The target is a bacterial ABM domain-containing protein. The site is mostly a helical surface, together with neighbouring strand and loop residues, and the binder is an antibody Fv.

Target sequence: MAIVVKYDVQGMDASRYDEIIRQLAAIGQGEPDGRMYHICYGDSERLQVIDVFEDYDRLNAFGQQLLPILQRLGIEVQPEAIEVYNIIEGRAD

Starting Fv: VH: EVQLVQSGAEVKKPGESLKISCKGSGYNIKDYALHWVRQAPGQRLEWMGSIIIWIGVPAYNQKFKDRFVFSLDTSVSTAYLQISSLKAEDTAVYYCARDDNNAYDYWGQGTTVTVSS VL: DIQMTQSPSSVSASVGDRVTITCSASQGIGSKLNWYQQKPGKAPKLLIYHASSLQSGVPSRFSGSGSGTDFTLTISSLQPEDFATYYCQYGGVRPATFGGGTKLEIK

In silico complex, binder last:
């Protein structure tokens, strides 16, 4: 069962987002196993993130890598996890 | 040093309720999932359920979804197991355990619950 | 639901013996298999995670192997402190399932 996580990040601009991504990459978590999609969206001064994980085990493992980074950077999230009903892949050439 | 310290032993009568605490120290409890595991006298370990603390949604083993409630107070780094309408078969040792990448690397010392008439 | 069948249920052995305990899953679980040791009156202790990875602080005489449905815990040279009950576990965050346990006793 795939899981959507909506992070509901408060006050995240592009420089803070890029630093999270850099720190994840530094610990080998830039492309974490079992995260199917990572979508960062919104204005560059108010970015939001949705992740899609293939199951709760992958969500659990990634969270344990991500949360210490968010804590060190003082980034607050109010996450919601929602079970996926269906995923339909589009065509993009 | 990572520690999980559980509340003390309980002696109860059928029909009463109780609340077991599990306090984590030496780490940020929001970073990990927490599991509840019980062991009746002379029996195997039995998974009761878990909570992935940062998303806050518990999952229960089907056997335990009626009378067993997991809750959290992250302001004091404490998880709770509440058992209502106690029955004699609830007599067991109850453990909390920290989930690190889907394995339980730290366990509480256990809370012995005795339910007798 | 994934069921874990552990064998033998008990084994008697002497200090210095090689001991093997097996665990079977009712369906393929990849490497999501953990091993725990439990002594009377104590909480379980993680020995092996993800089928074959040795937990920090656990002696190297303990090893795990297997994938899919069949898994093995081996103690290469039994020590007096190894007499305990051993549990395998399908280690999912939701659900998880323990085996029935193997009691290792002094012969």
């Amino acid at each position: 069962m795939a899981i959507v996580v909506k992070y509901d990040v408060q006050g995240m601009d592009a420089s803070r987002y890029d630093e999270i991504i850099r720190q994840l990459a530094a610990i080998g978590q830039g492309e974490p196993d079992g995260r199917m999609y990572h979508i960062c969206y919104g204005d560059s001064e108010r970015l939001q993130v949705i992740d899609v994980f293939e199951d709760y085990d992958r969500l659990n493992a990634f969270g344990q890598q991500l949360l210490p980074i968010l804590q060190r950077l003082g980034i607050e999230v109010q996450p919601e996890a929602i079970e996926v009903y269906n995923i339909i892949e589009g065509r993009a050439d | 040093e990572v520690q999980l310290v559980q509340s003390g032993a309980e002696v109860k009568k059928p029909g009463e309720s109780l609340k077991i605490s599990c306090k984590g120290s030496g780490y940020n409890i929001k970073d990990y999932a927490l599991h509840w595991v019980r062991q009746a006298p002379g029996q195997r370990l039995e998974w009761m359920g878990s909570i992935i603390i940062w998303i806050g949604v518990p999952a229960y083993n089907q056997k335990f979804k009626d009378r067993f409630v997991f809750s959290l107070d992250t302001s004091v780094s404490t998880a709770y197991l509440q058992i209502s309408s106690l029955k004699a078969e609830d007599t067991a040792v109850y453990y909390c355990a920290r989930d690190d990448n889907n394995a339980y690397d730290y366990w509480g010392q256990g809370t012995t619950v005795t339910v007798s008439s | 639901d994934i069921q874990m069948t552990q064998s033998p249920s008990s084994v008697s052995a002497s200090v210095g013996d090689r001991v093997t305990i097996t665990c079977s899953a009712s369906q393929g679980i990849g490497s999501k298999l953990n091993w725990y040791q439990q002594k009377p009156g104590k909480a379980p202790k993680l020995l092996i995670y993800h089928a074959s990875s040795l937990q920090s602080g656990v002696p190297s005489r303990f090893s795990g192997s297997g994938s899919g449905t069949d898994f093995t815990l081996t103690i290469s040279s039994l020590q007096p402190e190894d007499f305990a009950t051993y549990y395998c576990q399908y280690g999912g965050v939701r659900p998880a399932t323990f085996g029935g346990g193997t009691k290792l006793e002094i012969k």

All structures and binding outcomes here are computational estimates, and none has been measured. Numbering runs sequentially along each chain, with no antibody scheme. Binder residues carry VH or VL, and unlabelled residues are the target's. Each round edits the best design so far, the parent, and is compared with it.

Round 1, VH I52V/VL R94Q, is predicted to bind far worse. In the parent, VH I52 in CDR-H2 rests against L59, and VL R94 in CDR-L3 lies along Y56. Both side chains get shorter, and the variant has no reliable pose, so neither edit can be singled out.

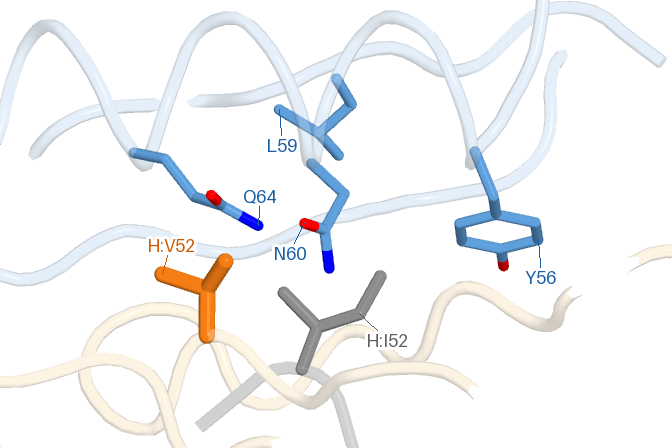
VH I52V near Y56, L59, N60 and Q64, with the old side chain gray, the new one orange and target residues blue. Here and below, any dashes link polar atoms that lie close in one sampled model; the description keeps to bonds found in a majority of the models.

Round 2 tries VH N28G/A33T in CDR-H1 and underperforms badly in silico. Glycine gives up the hydrogen bond and packing that VH N28 has with Q71, while VH T33 gains a hydrogen bond to N60, which alanine only grazes. Either the lost contact or crowding by threonine could be responsible.

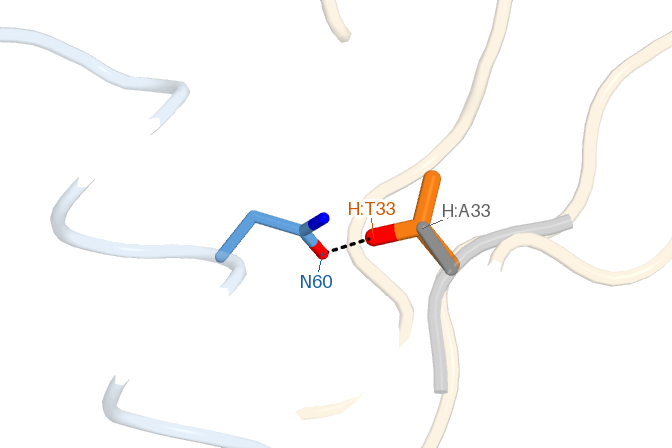
VH A33T beside N60.

In round 3, VL K32D is a far poorer predicted binder. This CDR-L1 lysine forms a salt bridge with D57, and with aspartate no dependable pose emerges. The likely reason is that an attraction becomes a repulsion, with acidic D55 also nearby.

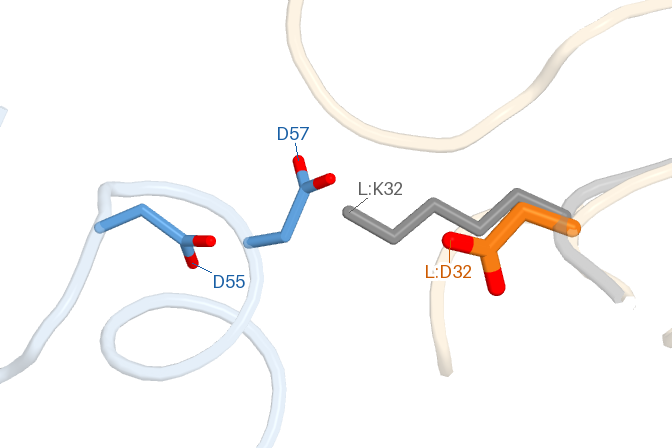
VL K32D near D55 and D57, with the variant laid onto the parent's pose.

Round 4, VH D31H/VL R94M, is far inferior by the score. VH D31 in CDR-H1 touches P68 and hydrogen-bonds to Q71, and VL R94 covers Y56. The variant cannot be placed with confidence, so the share of each edit is unknown.

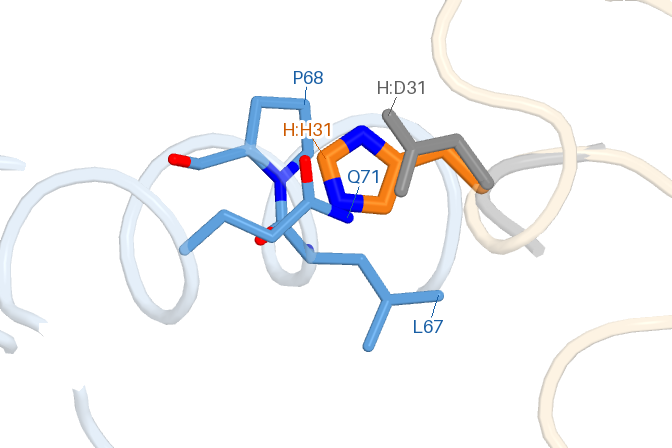
VH D31H near L67, P68 and Q71, overlaid on the parent's pose.

Round 5 tests VH I52V alone, and it is predicted to bind much worse. Valine is just one carbon smaller, yet the pose becomes uncertain, which suggests a close fit between isoleucine and L59. This edit could account for round 1 by itself.

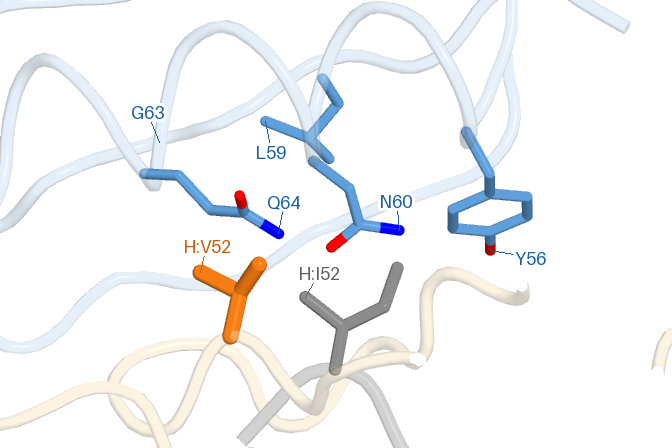
VH I52V amid Y56, L59, N60, G63 and Q64.

With VH D31F, round 6 outperforms the parent in silico and takes its place. The hydrogen bond to Q71 goes, but the ring lies across L67, P68 and Q71. Covering this partly hydrophobic patch, and newly reaching L67, probably more than repays the loss.

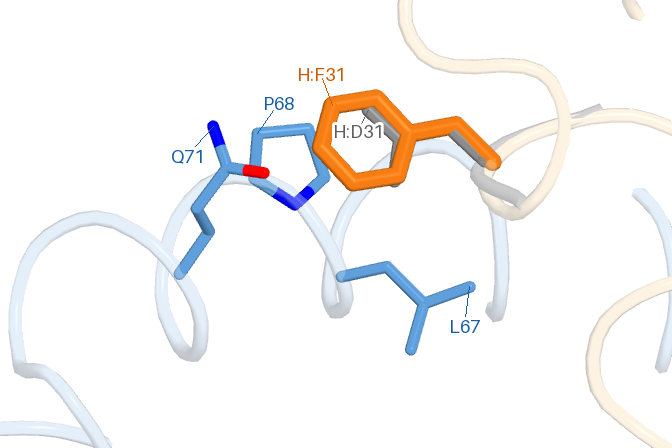
VH D31F against L67, P68 and Q71.

Round 7, VH I52R, gives a much poorer predicted binder. A long, charged side chain replaces the hydrophobic partner of L59, and no convincing pose results. With valine also disfavoured, the position seems to need both the shape and the nonpolar character of isoleucine.

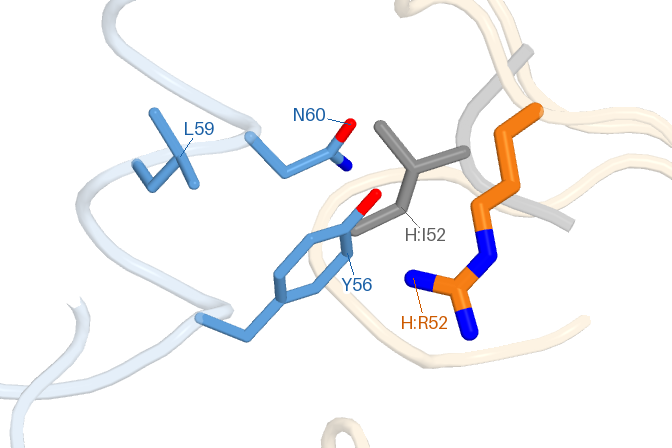
VH I52R near Y56, L59 and N60.

VH F31L, in round 8, is inferior by the score. Leucine keeps L67 and P68 and adds a backbone hydrogen bond to Q64, but no longer reaches Q71. Elsewhere, VH W54 loses V5, and VH D99 and VH N101 lose hydrogen bonds to N60 and Q64 respectively. Hydrophobicity alone is apparently not enough here.

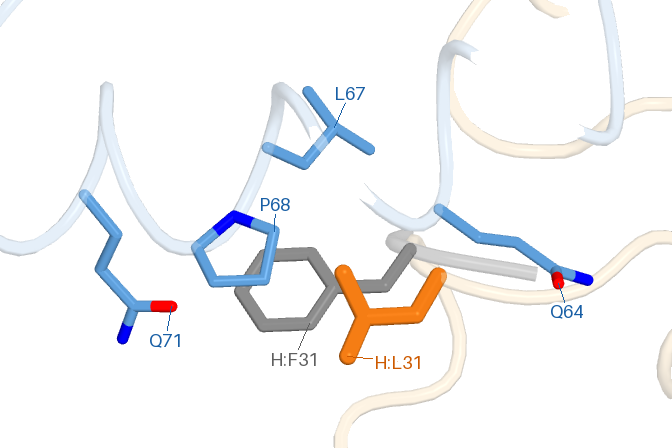
VH F31L with Q64, L67, P68 and Q71.

Round 9 combines VH D100L/VL G92S, is predicted to bind better, and becomes the parent. In CDR-L3, VL S92 hydrogen-bonds to D57, which glycine only brushes. In CDR-H3, VH L100 stays as marginal to Q64 as the aspartate, though neighbouring VH D99 gains a hydrogen bond to Q64. VL V93 loses its packing against D57. The new bonds and the removal of a negative charge may all help, but the edits are not tested separately.

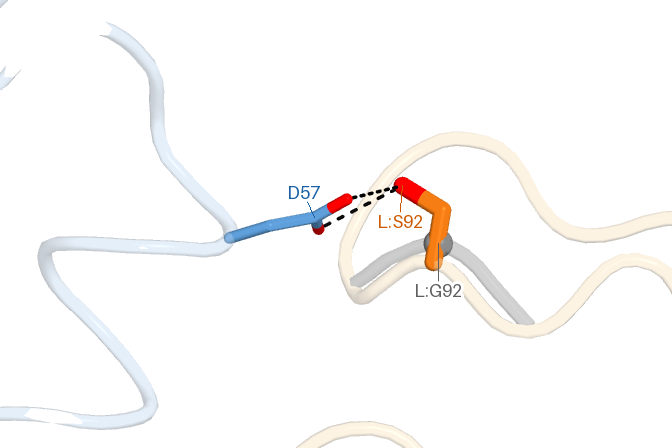
VL G92S beside D57.

For round 10, VH N102Y/VL R94Y is far inferior by the score. VH N102 in CDR-H3 sits against D57 and hydrogen-bonds to N60, while VL R94 meets Y56. The two rings may be too bulky, but without a trustworthy pose that remains a guess.

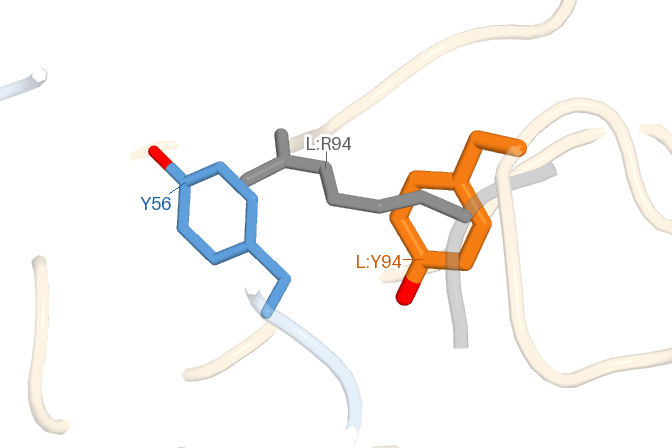
VL R94Y near Y56, with the variant placed on the parent's pose.

Round 11, VH F31R/N101Y, underperforms in silico. VH R31 touches Q64 and P68 and hydrogen-bonds to the Q64 backbone, leaving L67 and Q71. VH Y101 keeps its own backbone bond to Q64, packs against A61 and Q64, and bonds to Q65. VL V93 regains its packing with D57, but VH W54 loses V5 and VH N102 loses its bond to N60. The new contacts seem not to make up for the old.

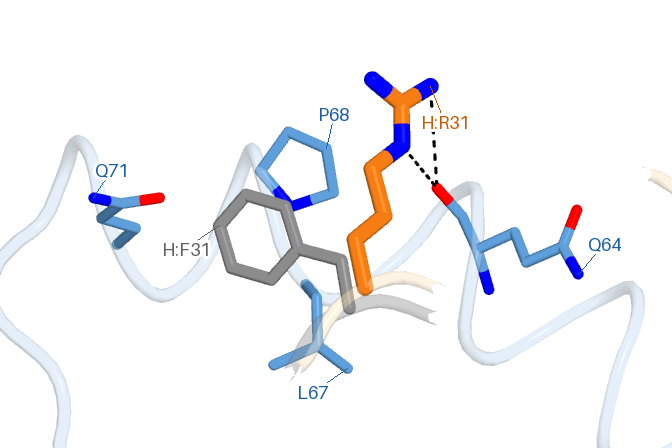
VH F31R with Q64, L67, P68 and Q71.

In round 12, VH F31A is predicted to bind worse. The methyl group only skims G63, Q64 and L67, probably leaving the patch under the ring exposed. VL V93 again recovers its packing with D57, without rescuing the design.

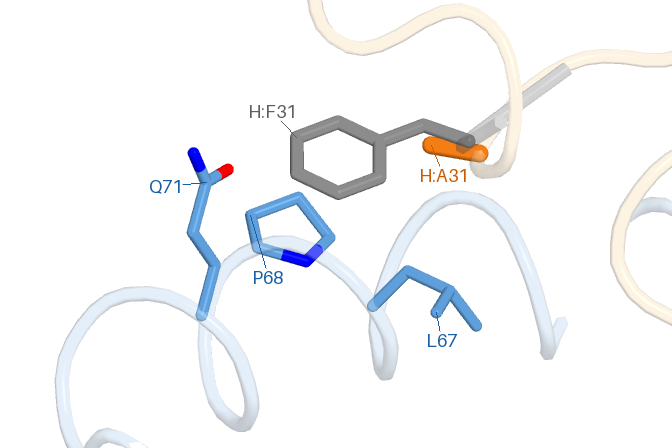
VH F31A near L67, P68 and Q71.

Round 13, VH F31N/P58T, is superior by the score, and both edits carry forward. VH N31 touches L67 and hydrogen-bonds to Q71, combining features of phenylalanine and aspartate. VH T58 has no lasting target contact, but the contacts of its CDR-H2 loop shift: VH I55 picks up V5 and E80, VH V57 meets Y56, and VH W54 releases V5. Replacing proline may let the loop settle differently, though the credit cannot be divided.

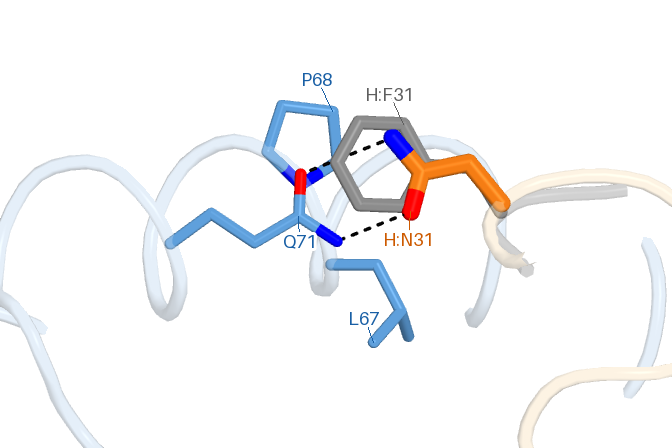
VH F31N with L67, P68 and Q71.

VH D99N/VL S92A makes round 14 a poorer predicted binder. VH N99 keeps the bond to N60 and the backbone bond to Q64, but loses the side-chain bond to Q64. VL A92 has no hydroxyl to offer D57, although VL V93 packs there again. The hydrogen bonds gained in round 9 are both gone, which plausibly explains the drop.

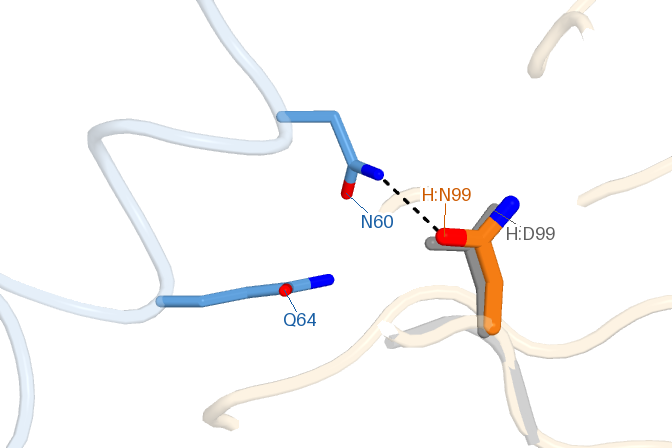
VH D99N beside N60 and Q64.

Round 15, VH Y32L, is predicted to bind about as well as the parent, which stays. Leucine leans on Q64 just as tyrosine does, so this CDR-H1 contact appears to need neither ring nor hydroxyl.

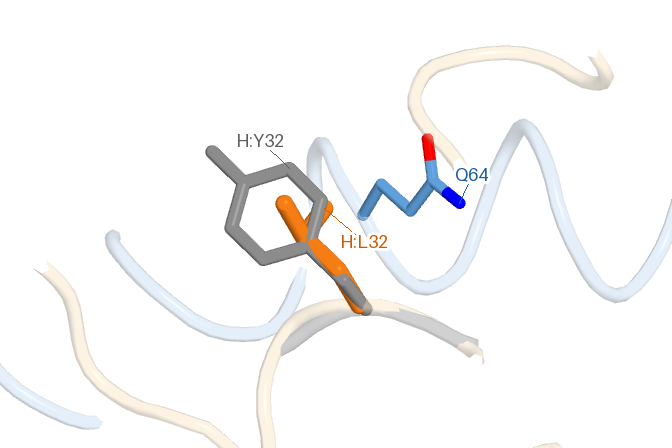
VH Y32L against Q64.

In round 16, VH V57L is about level by the score and is not kept. Leucine retains Y56 and extends to A81, but the extra contact brings no clear benefit.

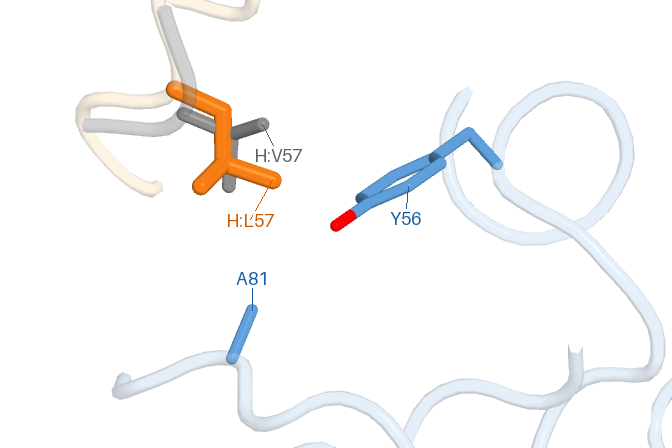
VH V57L with Y56 and A81.

Round 17, VH I52V/VL G91P, underperforms by a wide margin in silico. VH V52 now touches Y56, L59 and N60, while VL P91 in CDR-L3 loses glycine's faint contact with D57. VH S50, VH I51 and VH A59 all gain contacts with Y56, but VH Y32 leaves Q64 and VH N102 leaves D57. This suggests a shifted, less favourable fit, and valine's earlier showing means proline need not be the cause.

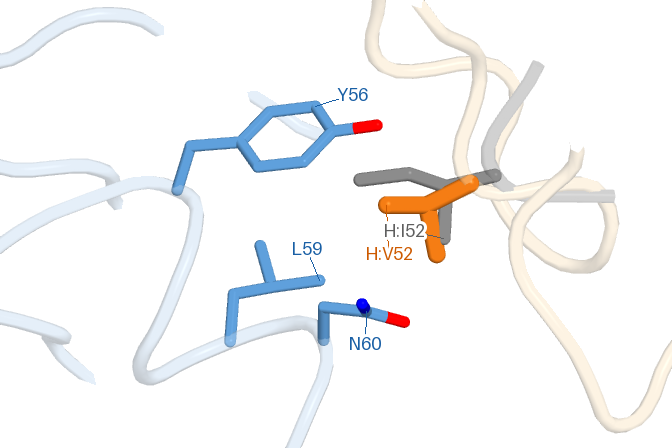
VH I52V with Y56, L59 and N60.

The best design overall comes from round 13 and carries VH D31N/P58T/D100L and VL G92S. It is predicted to bind far better than the start, with a confidently modelled interface.

Final Fv: VH: EVQLVQSGAEVKKPGESLKISCKGSGYNIKNYALHWVRQAPGQRLEWMGSIIIWIGVTAYNQKFKDRFVFSLDTSVSTAYLQISSLKAEDTAVYYCARDLNNAYDYWGQGTTVTVSS VL: DIQMTQSPSSVSASVGDRVTITCSASQGIGSKLNWYQQKPGKAPKLLIYHASSLQSGVPSRFSGSGSGTDFTLTISSLQPEDFATYYCQYGSVRPATFGGGTKLEIK

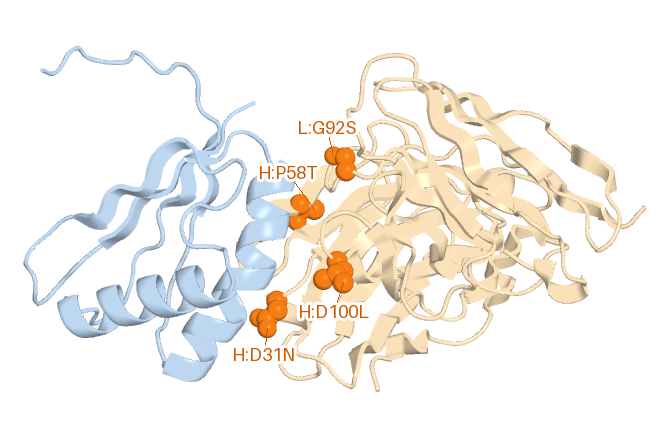
The final complex, with the target pale blue, the binder pale orange and side chains that differ from the start as orange spheres.

For this target, the predictions favour a hydrophobic CDR-H2 flanked by well-placed polar groups. VH I52 fits against L59, VH W54 spans Y7, L59, G63, L67 and P79, and VH I55 covers V5 and P79 to A81, though the latter two binder residues are never varied. The acidic D55 and D57 suit a positive charge at VL K32, with a small hydrogen-bond donor at VL S92. N60 and Q64 are served by the short polar side chains of VH D99 and VH N102 and the backbone of VH N101. VH position 31 does best when it reaches both L67 and Q71, as asparagine and phenylalanine do. Y56 is met by VH V57, VL V93 and VL R94, and leucine is tolerated at VH positions 32 and 57.

The predictions argue against valine or arginine at VH 52, an acid at VL 32, and leucine or alanine at VH 31. Replacing VL R94 also looks risky, although it is only ever changed alongside another edit.